# Nanobody mutations against an actinomycete phosphopantetheine-binding protein

The starting design was a 118-residue nanobody (VHH), modelled with its CDR loops and part of its framework lying against a largely helical face of the target, a phosphopantetheine-binding protein from Actinomycetes. Binding was never measured; all structures and effects described here are computed predictions.

Target sequence: MKPHTTDVPETFDALLATLTATAGMEDEELLPDDNLFELGLDSVTLTRLIGQWRAAGVTAPLADFLERPTPEEWWEIVRDSRTGAGAAATG

Starting design: QVQLQESGGGLVQPGGSLRLSCAASGSLSGAALLGWYRQVPGKERELVATITSGGRTSFADSARGRFTISRGNAKNTVYLQMNNLKPEDTAVYYCWSLEDSYGITETWGQGTQVTVSS

Backbone model:
Amino acid sequence: MKPHTTDVPETFDALLATLTATAGMEDEELLPDDNLFELGLDSVTLTRLIGQWRAAGVTAPLADFLERPTPEEWWEIVRDSRTGAGAAATG
Amino acid sequence: QVQLQESGGGLVQPGGSLRLSCAASGSLSGAALLGWYRQVPGKERELVATITSGGRTSFADSARGRFTISRGNAKNTVYLQMNNLKPEDTAVYYCWSLEDSYGITETWGQGTQVTVSS
């Protein structure tokens, strides 16, 4: 089964690539400090992506992403919570 | 498991106002994000406005300065106040919520028609 998920990004560059593909911005540069929800991007699509990461082992609550809405902040959340949640997946 | 019902749509002249309401079958206090989307027939749905559980609001450029989003006192409603309406605002408007209690759960309303025409 290949849902529309991506594996949890292992680098900031991979996270940026995932966000640009998810948001349909392949021809535009997404900056690390852009507010993802203020760019006019589809927030349903972005929050579904968060849900996919959570299903893959990210433990941070949705509210963390909503309160820190930039790609660099999302990378910090994913990186830090993957360590706690990824133990089962990597063990 | 919240169910959502929109109301308040209708026919309005350009420059007019409408207030859309979204009533939930239960409390929306557990919703991490609430919002409104709209869809013109034959086109993809598009974001209009969102409000987080903390009260942070966000708006599409097309709604900027004309629309506001708020939660109701009863914690089971969300409102979209639409002012200075334009013909391009004509669409079906959908209420939408995300909960984060037992994983992320998405709920959509059935939609309410807004028509802006002379």

Residues are numbered sequentially along each chain, not by an antibody scheme. The binder's Ala32, Leu33, Thr52, Leu98 and Ile104 covered a mostly hydrophobic patch formed by target Thr47, Ile50, Leu62 and Leu66. In CDR3, Asp100 and Glu106 made salt bridges to target Arg54 and Arg48, respectively. The binder's Tyr37, Trp96 and Trp108 gathered around target Val44, with Tyr37 also hydrogen bonding to target Asp42 and Ser43.

## A32V/L98V

A32V in CDR1 and L98V in CDR3 were together predicted to improve binding over the starting design. Val32 kept alanine's contact with target Leu62 and also reached Leu66, while the shorter Val98 still lay against target Thr47 and Leu62. The pair may have fitted the hydrophobic patch more closely, though neither mutation was tested alone. This design became the reference, the best so far and the basis for further mutations.

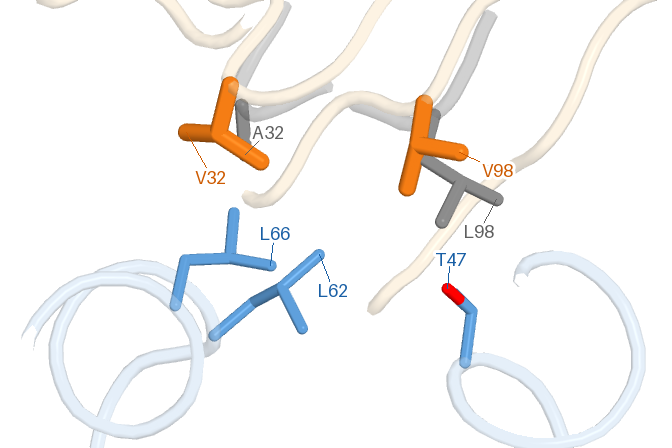
A32V/L98V, with old side chains in gray, new ones in orange, and target Thr47, Leu62 and Leu66 in blue. Here and below, any dashes link polar atoms that lie close in one sampled model; the text follows the consensus of the predictions, so the two can differ.

## L34V/Y102G/T105G/E106L

The L34V/Y102G/T105G/E106L combination was predicted to impair binding and was dropped. Leu106 still touched target Arg48 but could not replace the glutamate's salt bridge. The other three positions had no stable target contact before or after. Losing the charge pair is a plausible cause, although the new glycines could also have loosened CDR3.

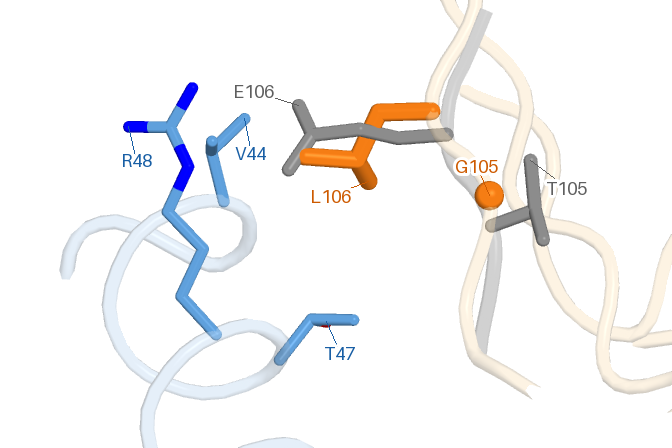
E106L and T105G, shown with target Val44, Thr47 and Arg48.

## I104W

On its own, I104W was predicted to impair binding severely. Ile104 in CDR3 had nestled against target Ile50, Arg54 and Leu62, whereas the tryptophan design could not be placed on the target with confidence. The indole ring was probably too large for this space, and the reference kept its isoleucine.

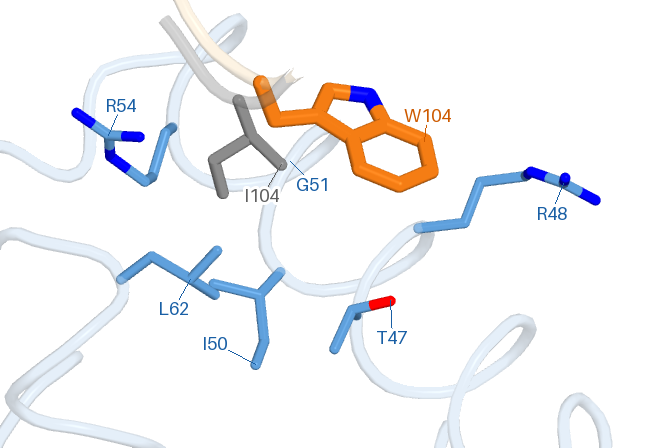
I104W among target Thr47, Ile50, Gly51, Arg54 and Leu62.

## T50S/V98I/G103S/I104F

Introduced together, T50S/V98I/G103S/I104F were predicted to impair binding greatly, leaving the reference unchanged. Binder Val98 and Ile104 had both met target Leu62, while Thr50 and Gly103 only grazed the target. No reliable binding arrangement emerged. Crowding by an aromatic ring at 104 would agree with I104W, but the other mutations may have contributed.

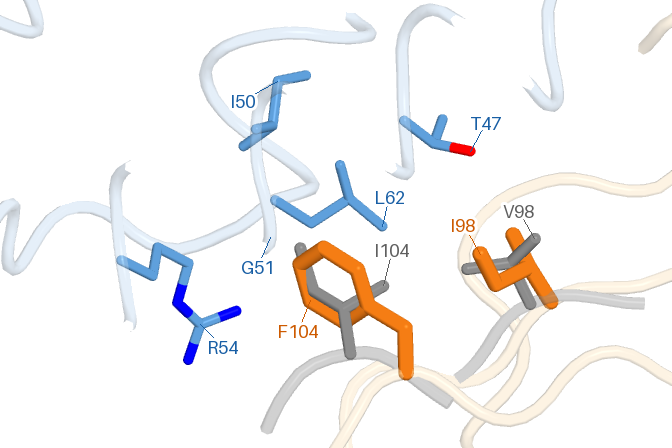
I104F and V98I with target Thr47, Ile50, Arg54 and Leu62.

## D100E/E106V

Changing both salt-bridging residues of CDR3 with D100E/E106V was predicted to impair binding sharply. Asp100 had paired with target Arg54 and hydrogen bonded to the backbone of target Leu62, and Glu106 had paired with target Arg48. The design had no dependable pose and was discarded. Valine removed one charge and glutamate moved the other farther from the backbone, which may have disturbed both anchors.

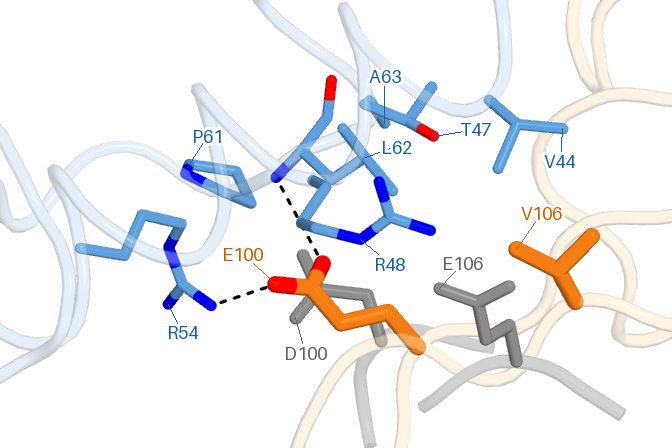
D100E/E106V with target Arg48, Arg54, Leu62 and their neighbours.

## L33F/S58I/D100E/E106V

L33F/S58I/D100E/E106V was also predicted to impair binding by a wide margin, and the reference stood. Besides repeating the previous pair, it altered Leu33, which had touched target Leu66, and removed the hydroxyl of Ser58, which had bonded to the backbone of target Phe37. The complex was too uncertain to interpret, showing only that these additions did not rescue D100E/E106V.

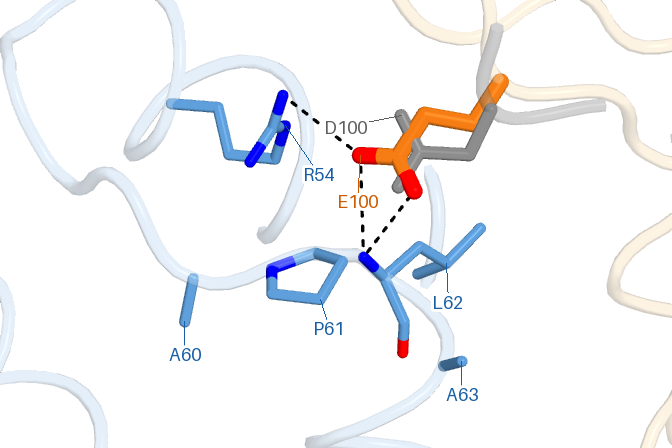
D100E beside target Arg54, Pro61, Leu62 and Ala63.

## S58Y

The single CDR2 mutation S58Y was predicted to improve binding. Serine's hydrogen bond to the backbone of target Phe37 gave way to a tyrosine ring resting against Phe37 and Glu38. Covering this target loop with a broad side chain was apparently worth more than the small polar contact. The Tyr58 design became the reference.

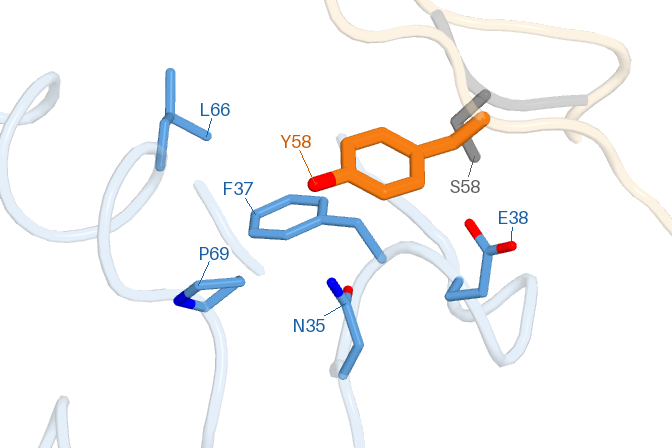
S58Y with target Asn35, Phe37, Glu38, Leu66 and Pro69.

## L33Y/S53P/Y102E/I104L

As a group, L33Y/S53P/Y102E/I104L were predicted to improve binding, and all four were carried into a new reference. Where Leu33 had met only target Leu66, Tyr33 also reached Phe37 and Ser43 and hydrogen bonded to the latter. Tyrosine suits such a boundary, offering a ring to hydrophobic neighbours and a hydroxyl to a polar one. Pro53 leaned on target Leu66, where serine had made no lasting contact. Leu104 added target Gly51 to the contacts with Ile50 and Leu62, and position 102 stayed clear of the interface.

Nearby, binder Thr52 settled against target Leu66 as Val32 lost touch with it. The backbone of binder Gly54 bonded to target Glu67, and binder Arg56 met target Pro69. CDR2 thus seemed better seated, although no single mutation can be credited.

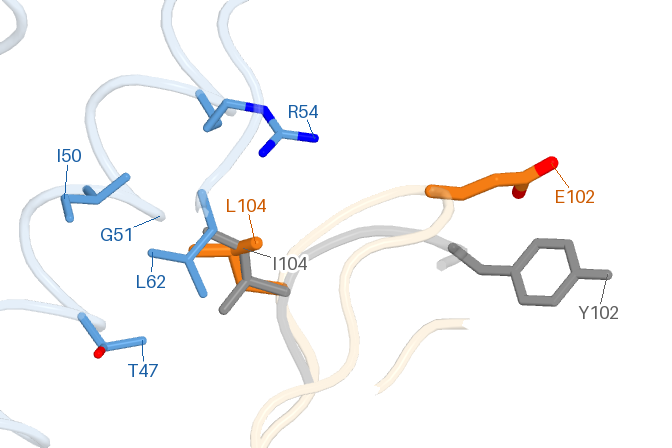
I104L and Y102E with target Ile50, Gly51, Arg54 and Leu62.

## Y33L/P53A/V98L/L104I

Against this reference, Y33L/P53A/V98L/L104I was predicted to impair binding heavily and was rejected. Leu33 gave up target Phe37 and Ser43, Ala53 left target Leu66, and Ile104 retained only target Leu62. Leu98 had the same partners as valine. Among other losses, binder Tyr58 no longer made the hydrogen bond to target Asn35 seen in the reference. The cost was probably spread across the interface.

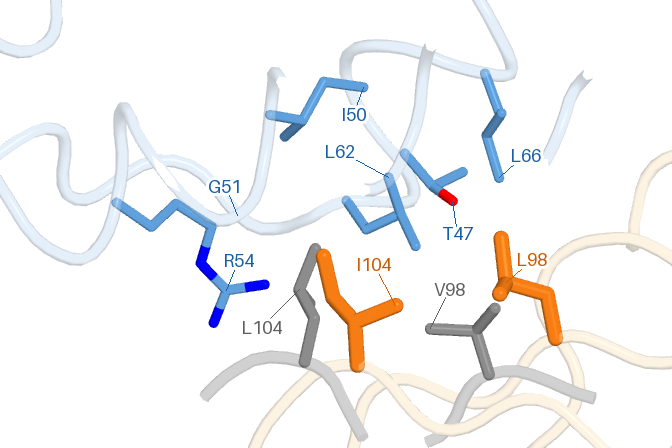
L104I and V98L with target Thr47, Ile50, Gly51 and Leu62.

## Y58S

The reversion Y58S was predicted to impair binding. Tyr58 had covered target Asn35, Phe37 and Glu38 and bonded to Asn35; serine engaged only Phe37, partly through its backbone. Binder Pro53 and Arg56 also lost their contacts with target Leu66 and Pro69. This mirrored S58Y and suggested that tyrosine helped seat CDR2, and it remained in the reference.

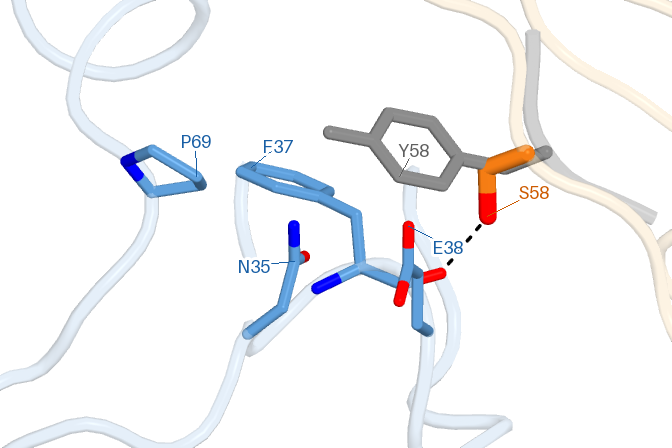
Y58S beside target Asn35, Phe37, Glu38 and Pro69.

## G54D/Y58F/D100N/S101A

G54D/Y58F/D100N/S101A was predicted to impair binding drastically and was set aside. No convincing complex formed, so any explanation rests on the old contacts. G54D put an acid near target Glu67, Y58F removed the hydroxyl available to target Asn35, and D100N neutralized the partner of target Arg54, which Ser101 had only brushed. Any of these changes could have mattered.

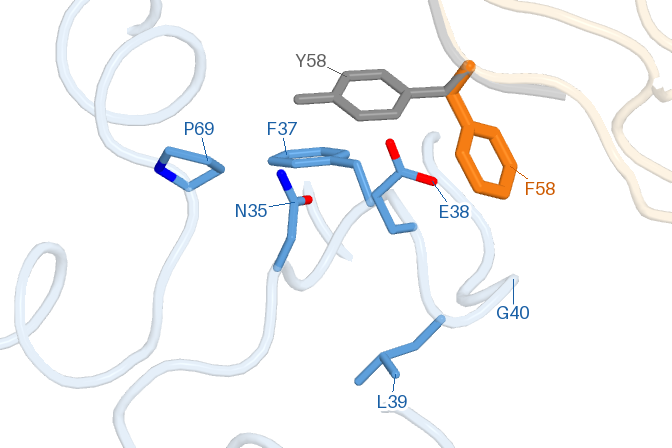
Y58F laid onto the reference pose, with target Asn35, Phe37, Glu38 and Pro69.

## S101P

S101P alone was predicted to impair binding strongly, so serine was retained. Ser101 had made only glancing contact with target Arg54, and proline made no consistent contact at all. That difference does not explain so large an effect. Proline may have restricted the CDR3 backbone next to the Asp100 anchor.

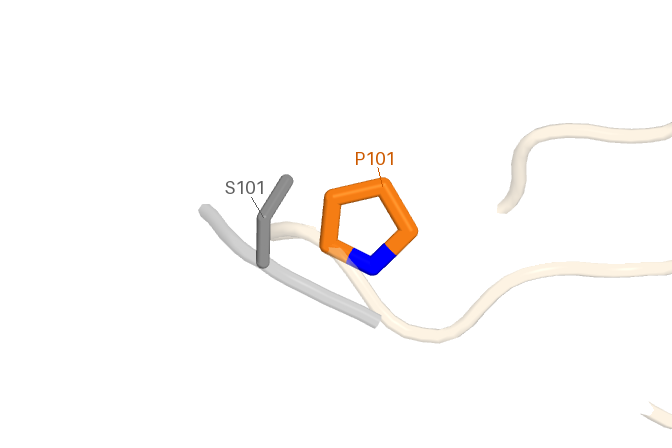
S101P, with no target residue close enough to be drawn.

## Y33L/S101T

Pairing Y33L with S101T was predicted to impair binding substantially, and neither was kept. Leu33 held on to target Leu66 but lost Phe37 and Ser43, while Thr101 had no steady partner. Binder Pro53, Gly54 and Arg56 all lost contacts, although Leu104 gained one with target Thr47. Tyr33 may have helped position CDR2, but S101P cautions against assuming that the second mutation was harmless.

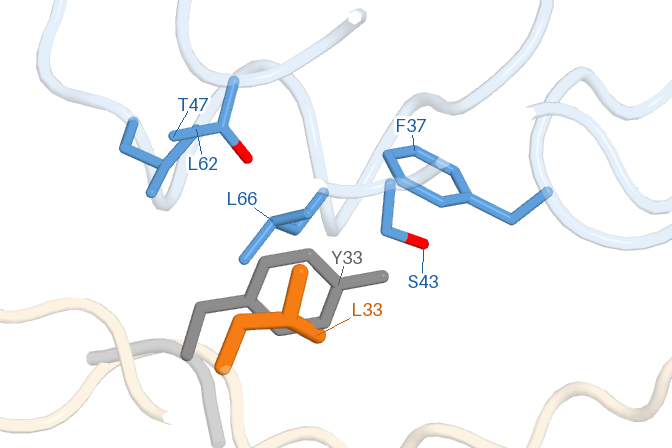
Y33L with target Phe37, Ser43, Thr47, Leu62 and Leu66.

## P53D/D100E/S101R/L104I

The set P53D/D100E/S101R/L104I was predicted to impair binding severely and went no further. Glu100 preserved the salt bridge to target Arg54 and the bond to the Leu62 backbone. However, Asp53 lost target Leu66, Ile104 lost target Gly51, and Arg101 found no stable partner. The CDR2 hydrogen bonds to target Glu67 and Asn35 also disappeared. A charge at 53 may be poorly suited to a site beside leucine, though its effect was not isolated.

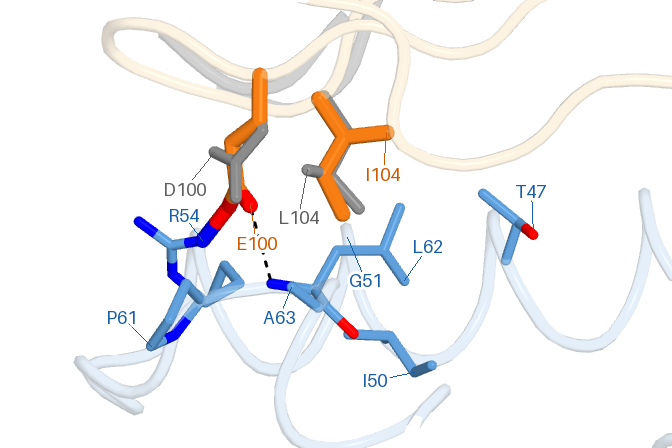
D100E and L104I with target Ile50, Gly51, Arg54, Pro61 and Leu62.

## V32L/Y33L/G54D/Y58W

Spanning CDR1 and CDR2, V32L/Y33L/G54D/Y58W was predicted to impair binding greatly, and the reference was kept. The binder's position became uncertain. Both tyrosines that had bonded to target Ser43 and Asn35 were gone, position 32 was bulkier beside target Leu62, and Asp54 might have repelled target Glu67. These possible causes could not be separated.

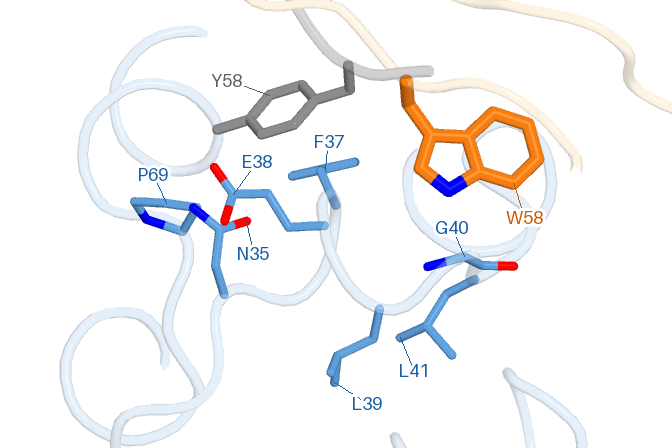
Y58W with target Asn35, Phe37, Glu38, Pro69 and nearby loop residues.

## Y33L/G54R/Y58S/L104I

Combined, Y33L/G54R/Y58S/L104I were predicted to impair binding sharply and were not adopted. Leu33, Ser58 and Ile104 each reached less of the target than the residues they replaced. The binder's new Arg54 merely skimmed target Glu67, forming no salt bridge in place of glycine's backbone bond. Binder Thr52 and Pro53 came away from target Leu66, and new contacts there from Val32 and Arg56 evidently did not compensate.

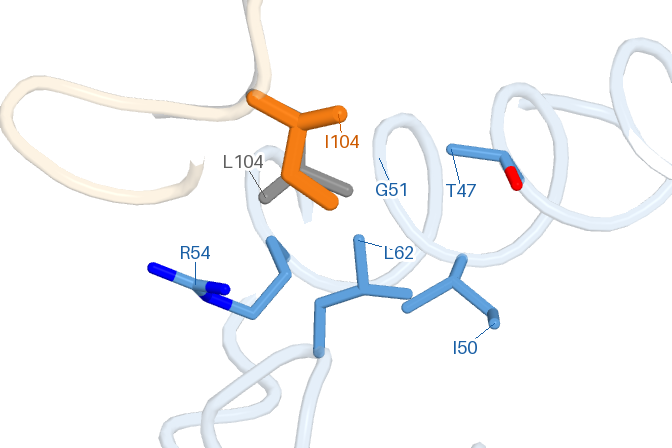
L104I among target Thr47, Ile50, Gly51, Arg54 and Leu62.

## Y58N/D100R/G103P/E106Q

Y58N/D100R/G103P/E106Q was predicted to impair binding by a large margin. It yielded no trustworthy pose and was dropped. Arg100 put a positive charge where aspartate had faced target Arg54, and Gln106 removed the charge opposite target Arg48. Poor charge matching was a likely factor, alongside loss of the ring over target Phe37 and a possibly stiffer CDR3.

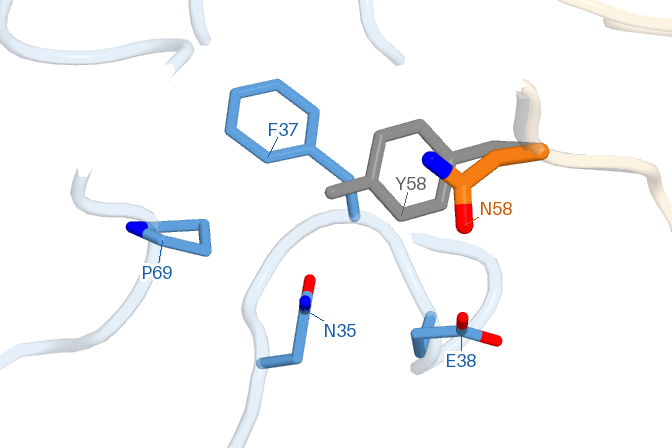
Y58N laid onto the reference pose, with target Asn35, Phe37, Glu38 and Pro69.

## Y33N

By itself, Y33N was predicted to impair binding strongly, and tyrosine stayed. Asn33 still touched target Leu66 but not Phe37 or Ser43, and binder Thr52 and Arg56 lost target Leu66 and Pro69, respectively. Polar asparagine thus missed the same partners as nonpolar leucine, suggesting that this position needed tyrosine's reach.

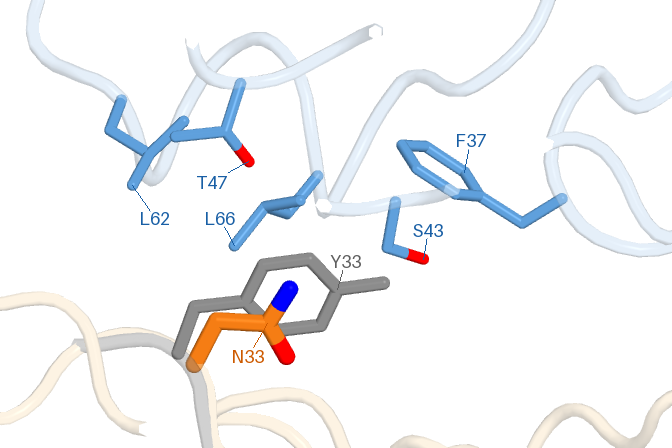
Y33N with target Phe37, Ser43, Thr47, Leu62 and Leu66.

## The final design and the target's preferences

The best design overall was A32V/L33Y/S53P/S58Y/L98V/Y102E/I104L. These mutations were predicted to improve binding greatly over the start, with moderate confidence in the modelled interface.

Final sequence: QVQLQESGGGLVQPGGSLRLSCAASGSLSGAVYLGWYRQVPGKERELVATITPGGRTYFADSARGRFTISRGNAKNTVYLQMNNLKPEDTAVYYCWSVEDSEGLTETWGQGTQVTVSS

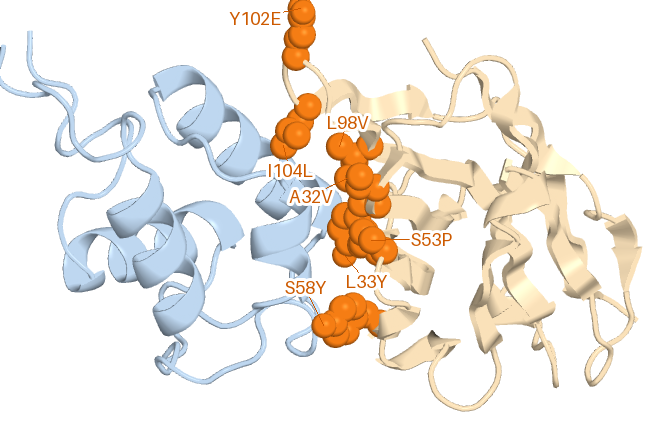
The whole final complex, with the target in pale blue, the binder in pale orange and side chains that differ from the start as orange spheres.

The predictions favored tyrosine at binder positions 33 and 58, each supported by single mutations. Tyr33 spanned target Phe37, Ser43 and Leu66, while Tyr58 covered target Asn35, Phe37 and Glu38. Around target Leu62 and Leu66, they favored compact nonpolar side chains, namely Val32, Pro53, Val98 and Leu104, although these arrived in groups. Acidic Asp100 and Glu106 matched target Arg54 and Arg48, and binder Gly54 offered its backbone to target Glu67; these too were only varied alongside other positions. Binder Tyr37, Trp96 and Trp108 held the region around target Val44, but no alternatives were tried.

The predictions argued against shorter side chains at 33 or 58, aromatic bulk at 104 and proline at 101. On the less direct evidence of combined mutations, they also disfavored removing the charge at 100 or 106 and adding one at binder position 53 or 54.